# Substitutions in a minibinder against bacteriohemerythrin

The starting design was a 69-residue minibinder that laid two helices against bacteriohemerythrin from Archaeoglobus. Structures and outcomes alike came from computation, not experiment.

Target sequence: MKWDDSFSIGIAEIDAQHKKLVEMLANLLEEMKRGQGKTVIAKTIDEMLSYAKEHFATEDKYMKLYSYPYTVSHRKEHDKFTEIARSFYSNYLNGNLTAIDLMNFLKNWLVEHILGSDKKLGKYVCEVTSCRR

Starting binder: SEELKEEIKLLKEDIIQFKEYLIKLIKELANNGYDKFGVENIIEITEAIIEAEAYLIKLEKKLAKARNQ

Predicted complex (target, then binder):
């Protein structure tokens, strides 16, 4: 997975965090292409999930700062991801899910969330801050 | 060495999983129609398989040389 300029939502702090998450996904694929063991893979995934939690807190900060009207539905997406991702991570650790299936879940969710709900947030913040400069 | 044998084993397992996943992606594209990110994902996994198989060949040659000493 590579960063695509279409992923930018126009909020520099959030874009940087999205770029970091994309880089972590790319590193996960490289670890698998090199036959890295489960301990290495699990550590990378755990770091990604921890960073996602910090990233969600950053998005929540912006939603609060600008009184985003759709805060509740946006938070529900974060909560659903957190619940599913931890279940998938547990299944991976227990041998009930492959690393590639877990990576695919993380990749697909990230892209869909960025291009959907995060784009809506970025557009709203741009409108209320007159970002056309 | 034992580290090299384990690396080869894990890489072979990953290549199998990559190939199974590639088939899944192709079936999804066939069922759901064109999707830019779906096509990019197929390309990425195909390239990963090629790179991993090339690396596997290197590791197997390295193991063969170690056994002949």
């Amino acid at each position: 997975m590579k960063w695509d300029d279409s992923f930018s939502i126009g909020i520099a702090e959030i874009d940087a965090q999205h770029k970091k998450l994309v880089e972590m996904l790319a590193n996960l694929l490289e670890e698998m292409k090199r036959g890295q063991g489960k301990t290495v893979i699990a550590k990378t995934i755990d770091e990604m999930l921890s960073y996602a939690k910090e990233h969600f807190a950053t998005e929540d900060k912006y939603m609060k700062l600008y009184s985003y009207p759709y805060t509740v539905s946006h938070r529900k997406e974060h909560d659903k991801f957190t619940e599913i991702a931890r279940s998938f991570y547990s299944n991976y650790l227990n041998g009930n899910l492959t690393a590639i299936d877990l990576m695919n879940f993380l990749k697909n969710w990230l892209v869909e969330h960025i291009l959907g709900s995060d784009k809506k947030l970025g557009k709203y913040v741009c409108e209320v801050t007159s970002c056309r400069r | 060495s034992e580290e090299l044998k384990e690396e080869i084993k894990l890489l072979k397992e990953d290549i199998i999983q990559f190939k199974e996943y590639l088939i899944k992606l192709i079936k999804e594209l066939a069922n759901n129609g064109y999707d830019k990110f779906g096509v990019e994902n197929i390309i990425e996994i195909t390239e990963a398989i090629i790179e991993a198989e090339a690396y596997l060949i290197k590791l197997e040659k390295k193991l063969a040389k170690a056994r002949n000493q």

On binder helix 1, Leu11 lay against target loop residue Gly35, Phe18 nestled among target Leu29, Met32, Lys33 and Ile100, and Tyr21 met target Ile100 and Asn104. Helix 2 stretched from Phe37, beside target Phe7 and Leu115, to Tyr55, beside target Arg34. Between them, binder Glu44 and Glu51 formed salt bridges with target Lys107 and Lys33, respectively.

## p.Asp14Leu, p.Gln17His and p.Tyr55Met

Binder Asp14 grazed target Met32 and Gly35, while Gln17 and Tyr55 rested on target Thr98 and Arg34, respectively. Following these three substitutions, predicted affinity decreased sharply relative to the starting design. The candidate could not be placed reliably on the target, and no single substitution could be blamed.

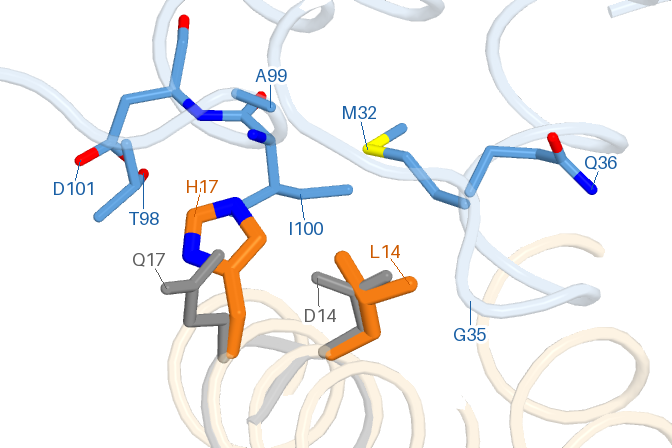
Binder p.Gln17His and p.Asp14Leu laid onto the earlier pose near target Met32, Gly35 and Thr98, with old side chains gray, new ones orange and target residues blue. Each close-up shows one of several predicted models, with close polar atoms joined by dashes; the text counts only contacts that most of the models share.

## p.Leu10Gly

Leu10, on binder helix 1, only brushed target Gly35, Gln36 and Gly37. The p.Leu10Gly change was predicted to hurt binding. Glycine kept no lasting contact, and its flexibility may also have destabilized the helix.

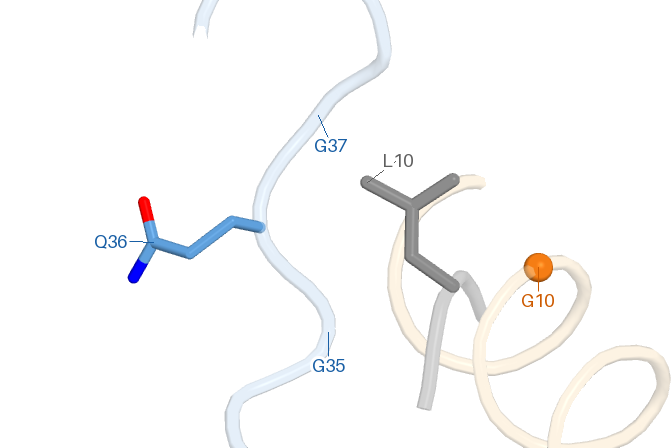
Binder p.Leu10Gly beside target Gly35, Gln36 and Gly37.

## p.Phe37Glu

The ring of binder Phe37 lay against target Phe7 and Leu115. Modeling suggested that, upon p.Phe37Glu, the binder lost much of its affinity. No dependable bound arrangement emerged, probably because a carboxylate is costly to bury against nonpolar side chains.

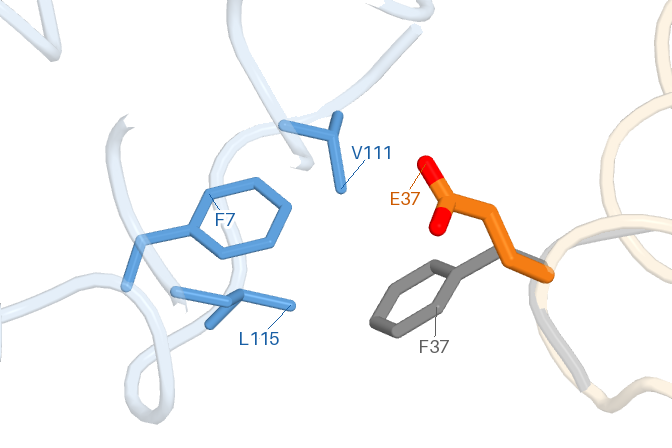
Binder p.Phe37Glu superimposed on the earlier pose, with target Phe7, Val111 and Leu115.

## p.Glu7Gln, p.Leu11Phe and p.Tyr55Lys

Binder Glu7 skimmed target Arg34 and Gly35, with Leu11 resting on that glycine and Tyr55 on that arginine. In the triple variant, predicted recognition of the target was far poorer. Its placement was uncertain. A bulky ring at position 11 or a lysine facing the arginine could have been responsible, but the effects were not separated.

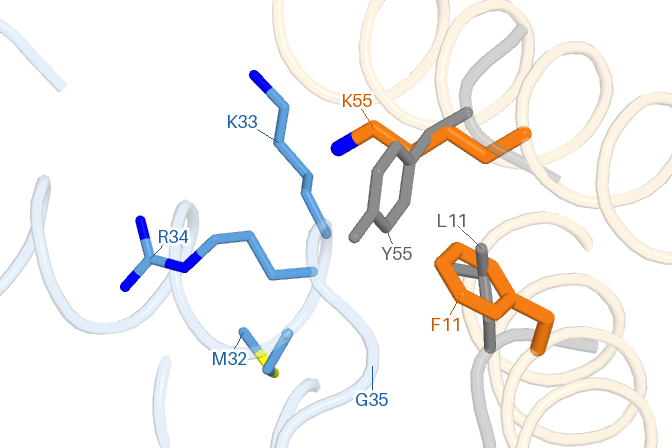
Binder p.Leu11Phe and p.Tyr55Lys near target Met32, Lys33, Arg34 and Gly35.

## p.Phe18Tyr

This substitution added a hydroxyl to binder Phe18, which touched target Leu29, Met32, Lys33 and Ile100. Computed affinity decreased against the best design so far, still the starting one. Tyrosine kept target Met32 and Ile100 and hydrogen-bonded to the Met32 backbone, but left the other two. Binder Tyr21, Phe37 and Glu44 also lost contacts, suggesting that accommodating the hydroxyl shifted the wider interface.

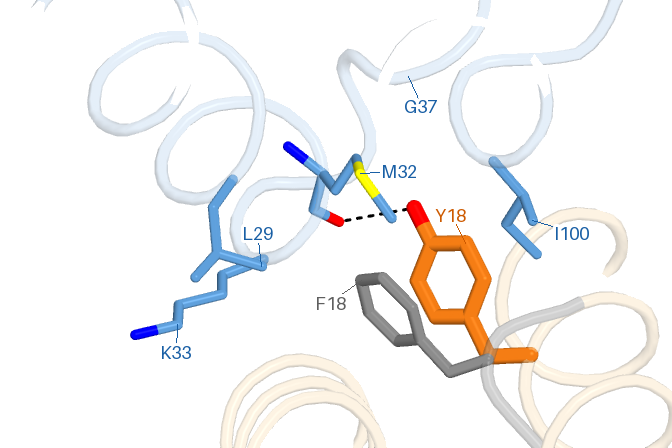
Binder p.Phe18Tyr among target Leu29, Met32, Lys33 and Ile100.

## p.Glu44Pro

From binder helix 2, Glu44 engaged the target through a hydrogen bond to the Met1 backbone, packing against Leu29 and a salt bridge with Lys107. The p.Glu44Pro change severely hurt predicted binding. No convincing complex was found. Proline lacks both the carboxylate and a backbone amide hydrogen, so it probably cost the polar contacts and distorted the helix.

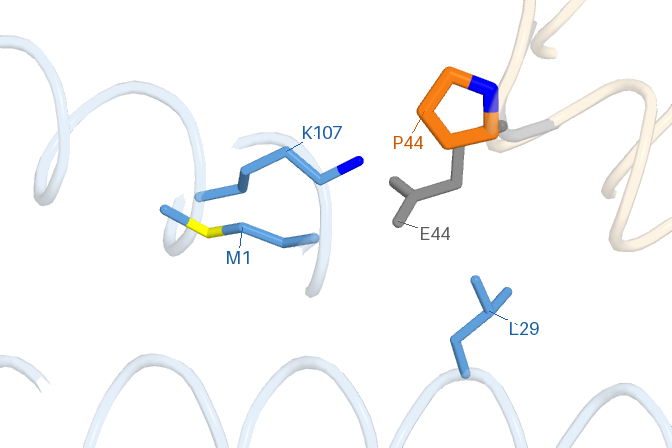
Binder p.Glu44Pro laid onto the earlier pose beside target Met1, Leu29 and Lys107.

## p.Leu11Lys

Binder Leu11 covered target Gly35. Modeling suggested that, upon p.Leu11Lys, the binder lost a great deal of affinity. Its position on the target became unclear. Glycine lets a partner approach the backbone closely, and such a snug site plausibly left a charged amine too little water.

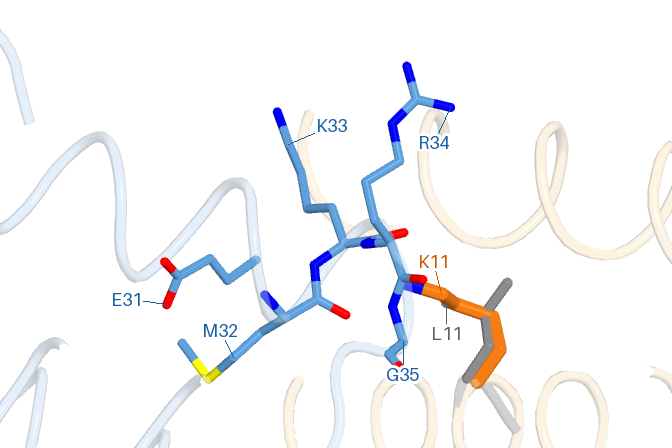
Binder p.Leu11Lys overlaid on the earlier pose near target Arg34 and Gly35.

## p.Asp14Leu, p.Asn41Phe and p.Glu51Asp

Binder Asp14 lightly touched target Met32 and Gly35, Asn41 hydrogen-bonded to target Lys107, and Glu51 paired with target Lys33 near the like charge of target Glu30. In this variant, modeled recognition was poorer.

Leu14 met target Met32 and Ile100, Phe41 leaned on target Lys107, and Asp51 kept the salt bridge. However, binder Leu11 left target Gly35, and binder Glu44 lost its own salt bridge. These losses may have outweighed the added packing.

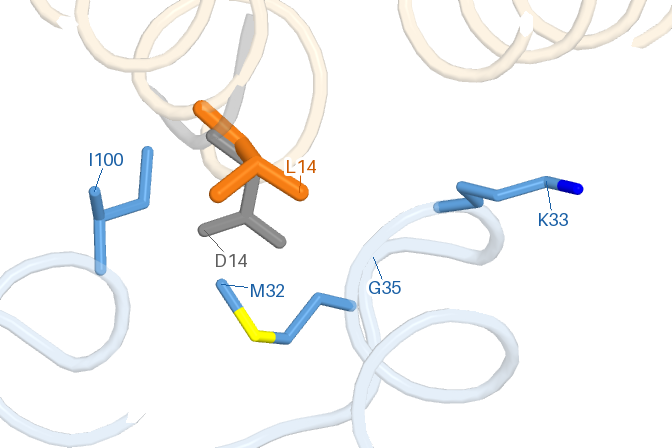
Binder p.Asp14Leu with target Met32, Gly35 and Ile100.

## p.Glu7His

Glu7, early in binder helix 1, made only glancing contact with target Arg34 and Gly35. Following p.Glu7His, predicted affinity increased over the starting design. Histidine hydrogen-bonded to the target's Arg34 backbone and to its Gln36, which likely secured this end of the helix. The substitution was carried forward.

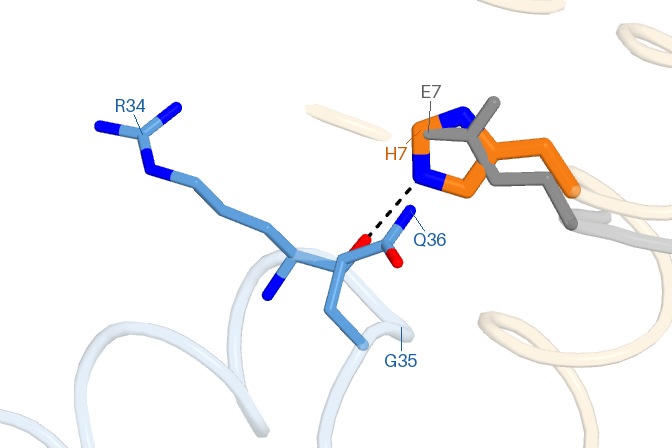
Binder p.Glu7His beside target Arg34, Gly35 and Gln36.

## p.Tyr55Met

Tyr55, on binder helix 2, lay against target Arg34. The p.Tyr55Met change hurt predicted binding relative to the His7 design. Methionine merely grazed target Lys33 and Arg34, suggesting that a flat ring supported the arginine better than a flexible chain did.

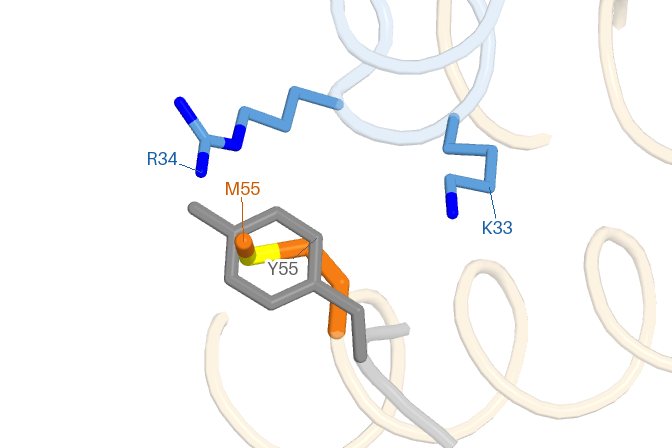
Binder p.Tyr55Met next to target Lys33 and Arg34.

## p.Leu11Val

In the best design so far, binder Leu11 touched target Arg34 and Gly35. Modeling suggested that, upon p.Leu11Val, the binder retained about the same affinity. Valine kept both contacts and binder Leu10 settled against target Gly35, so a smaller nonpolar group seemed sufficient. This candidate was not adopted.

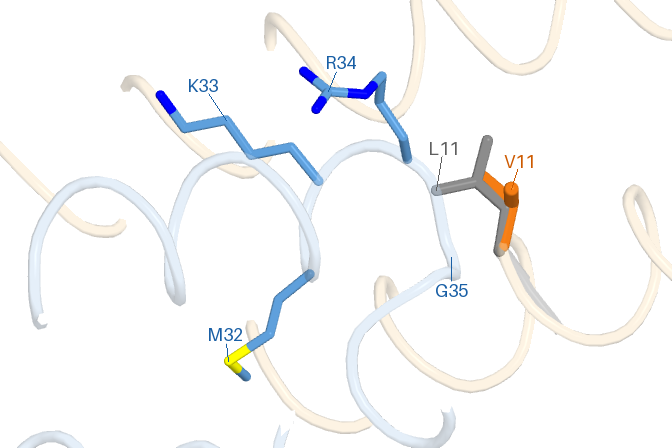
Binder p.Leu11Val facing target Arg34 and Gly35.

## p.Glu44Asp

This substitution shortened binder Glu44, which reached target Met1, Leu29 and Lys107. In the p.Glu44Asp variant, computed recognition was poorer. Aspartate preserved the salt bridge to target Lys107 but lost the backbone hydrogen bond and the packing, although binder His7 gained contact with target Gly35. Reach apparently mattered as well as charge.

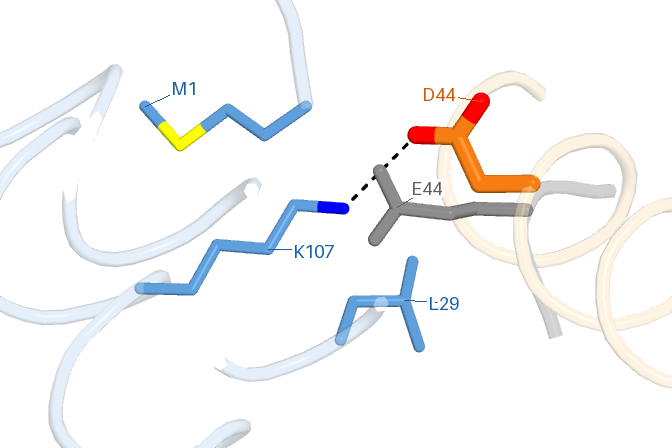
Binder p.Glu44Asp with target Met1, Leu29 and Lys107.

## p.Lys24Tyr

Lys24, on binder helix 1, formed a salt bridge with target Asp101. Following p.Lys24Tyr, predicted affinity increased over the best design so far, and Tyr24 was kept alongside His7.

The tyrosine only brushed target Asn104. Binder His7 gained packing against target Gly35, while Leu11 and Glu44 lost theirs against target Arg34 and Met1, respectively. These contacts did not explain the gain.

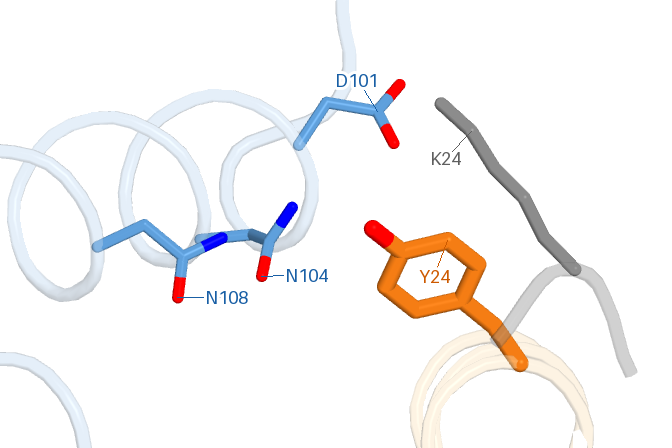
Binder p.Lys24Tyr near target Asp101, Asn104 and Asn108.

## p.Lys62Glu

Lys62, late in binder helix 2, had no persistent contact with the target. The p.Lys62Glu change was predicted to hurt binding. Glutamate made no lasting contact either, and small shifts around binder His7 and Leu11 offered no clear explanation. The charge reversal may have acted indirectly.

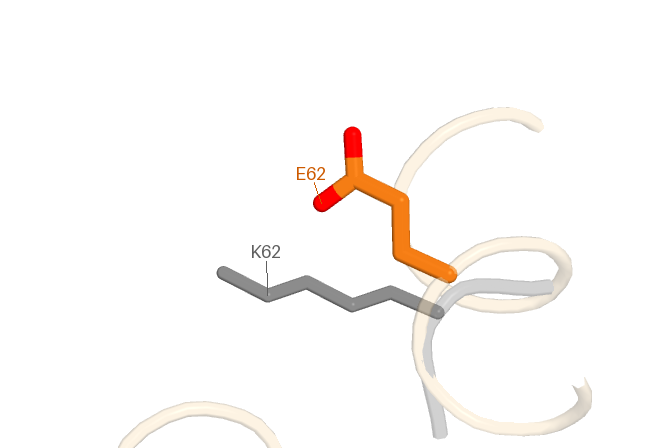
Binder p.Lys62Glu, with no target residue near enough to draw.

## p.Leu11Val, p.Phe18Leu and p.Ala30Asp

On binder helix 1, Leu11 touched target Gly35, Phe18 sat among target Leu29, Met32, Lys33 and Ile100, and Ala30 had no regular partner on the target. Modeling suggested that, upon these substitutions, the binder gained affinity, and all three were carried forward.

Val11 stayed on target Gly35, and Leu18 kept only target Met32. Binder Leu10 and Asp14 gained packing against target Gly35 and Met32, respectively, and binder Glu13 formed a salt bridge with target Lys38. Smaller side chains may have let the helix settle closer, though no one substitution could be credited.

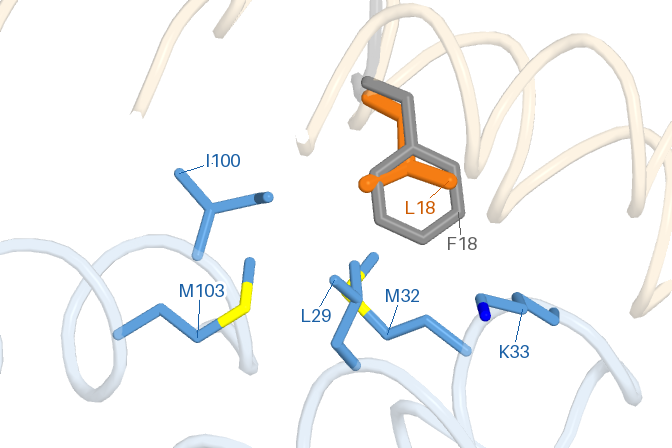
Binder p.Phe18Leu among target Leu29, Met32, Lys33 and Ile100.

## p.Leu10His

Binder Leu10 now rested on target Gly35. In the p.Leu10His variant, predicted recognition was essentially intact. Histidine made the same contact, suggesting some tolerance for polarity here, but leucine was retained.

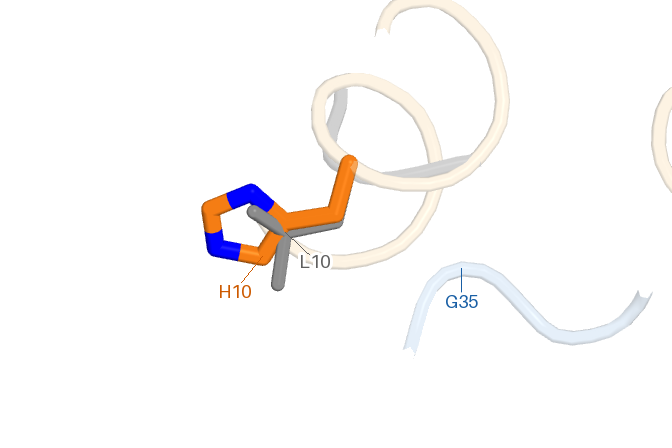
Binder p.Leu10His beside target Gly35.

## p.Glu44Pro in the updated design

Binder Glu44 still hydrogen-bonded to the target's Met1 backbone and lay against its Met1 and Leu29. Following p.Glu44Pro, computed affinity fell steeply from that of the best design so far. Again the binder could not be positioned with confidence, consistent with damage to helix 2 that changes on helix 1 could not offset.

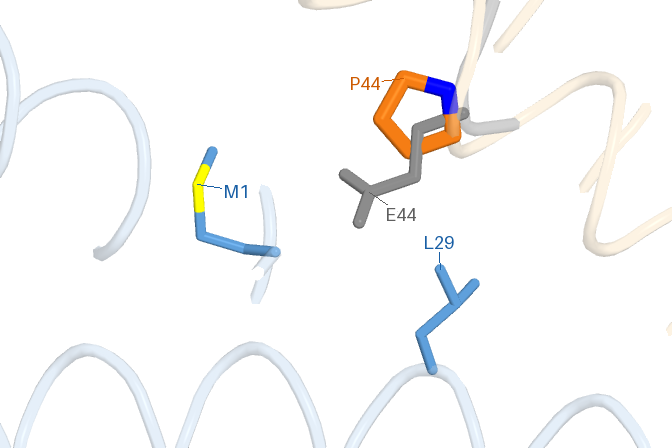
Binder p.Glu44Pro placed on the earlier pose near target Met1 and Leu29.

## p.Leu10Trp, p.Asp14Ser and p.Ala48Ile

Binder Leu10 touched target Gly35, and Ala48 fitted against target Leu29 and Lys33. Binder Asp14 lay on target Met32 and Gly35 and hydrogen-bonded to the backbone of target Gln36 and Gly37. The combined change greatly hurt modeled binding.

Trp10 still met target Gly35, but Ser14 bonded instead to the target's Met32 backbone, and Ile48 kept only target Lys33. Binder Glu13 lost its salt bridge, while Leu18 and Phe37 parted from target Met32 and Val111, respectively. Added bulk, loss of the aspartate's bonds, or both may have unseated the helices.

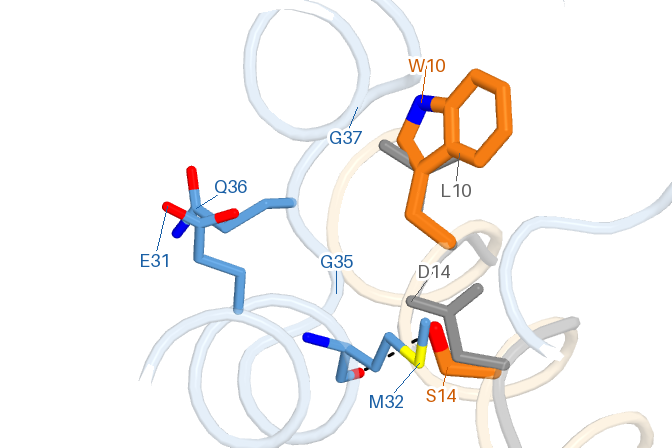
Binder p.Asp14Ser and p.Leu10Trp with target Met32, Gly35, Gln36 and Gly37.

## p.His7Ala

Binder His7 hydrogen-bonded to the backbone of target Arg34. Modeling suggested that, upon p.His7Ala, the binder lost much of its affinity. Alanine held no stable contact, and binder Asn41 slipped off target Lys107, supporting the inference that histidine served as an anchor.

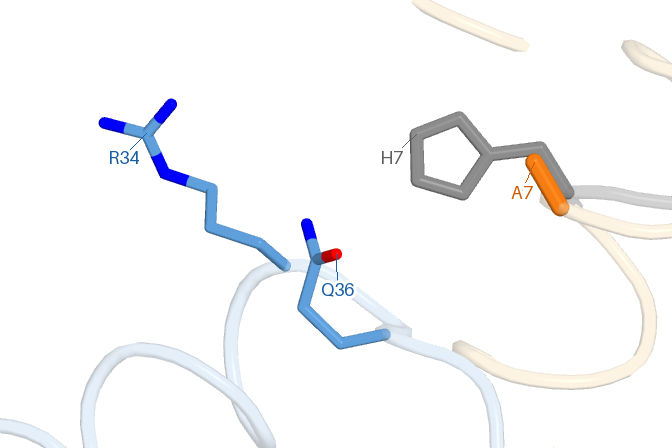
Binder p.His7Ala near target Arg34 and Gln36.

## The final design and what the target wanted

The best design overall carried p.Glu7His, p.Leu11Val, p.Phe18Leu, p.Lys24Tyr and p.Ala30Asp. It was predicted to bind far better than the starting design, with a confidently modeled interface.

Final binder: SEELKEHIKLVKEDIIQLKEYLIYLIKELDNNGYDKFGVENIIEITEAIIEAEAYLIKLEKKLAKARNQ

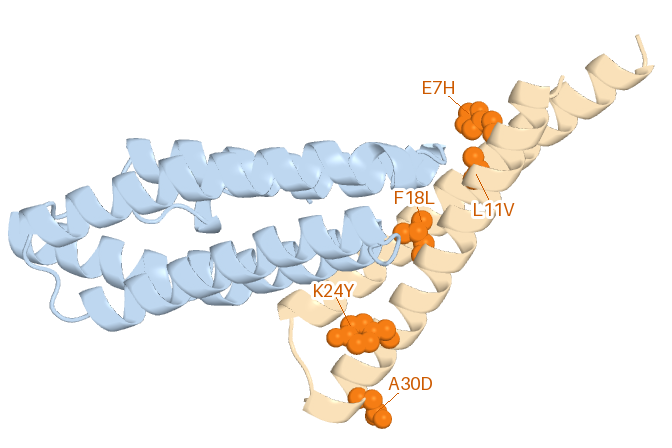
The whole final complex, with the target pale blue, the binder pale orange and side chains that differ from the start as orange spheres.

On binder helix 1, the predictions favored a close fit to the target stretch from Met32 to Lys38. Histidine at 7 and aspartate at 14 supplied hydrogen bonds to its backbone, and glutamate at 13 supplied a salt bridge. Packing came from leucine or histidine at 10, valine or leucine at 11, and a nonpolar residue at 18, where leucine was tested only together with Val11 and Asp30. Tyr21, never varied, engaged target Ile100 and Asn104, and tyrosine was preferred to lysine at binder position 24 for unclear reasons.

On binder helix 2, they favored the original residues: hydrophobic Phe37, the full reach of Glu44 and aromatic Tyr55. Ala48 and Glu51 met target Lys33, though neither was varied alone.

The predictions argued against glycine at binder position 10, proline or aspartate at 44, lysine at 11, glutamate at 37 or 62, tyrosine at 18, methionine at 55 and alanine at 7. They also favored judging the interface as a whole, since a new local contact sometimes came with losses elsewhere.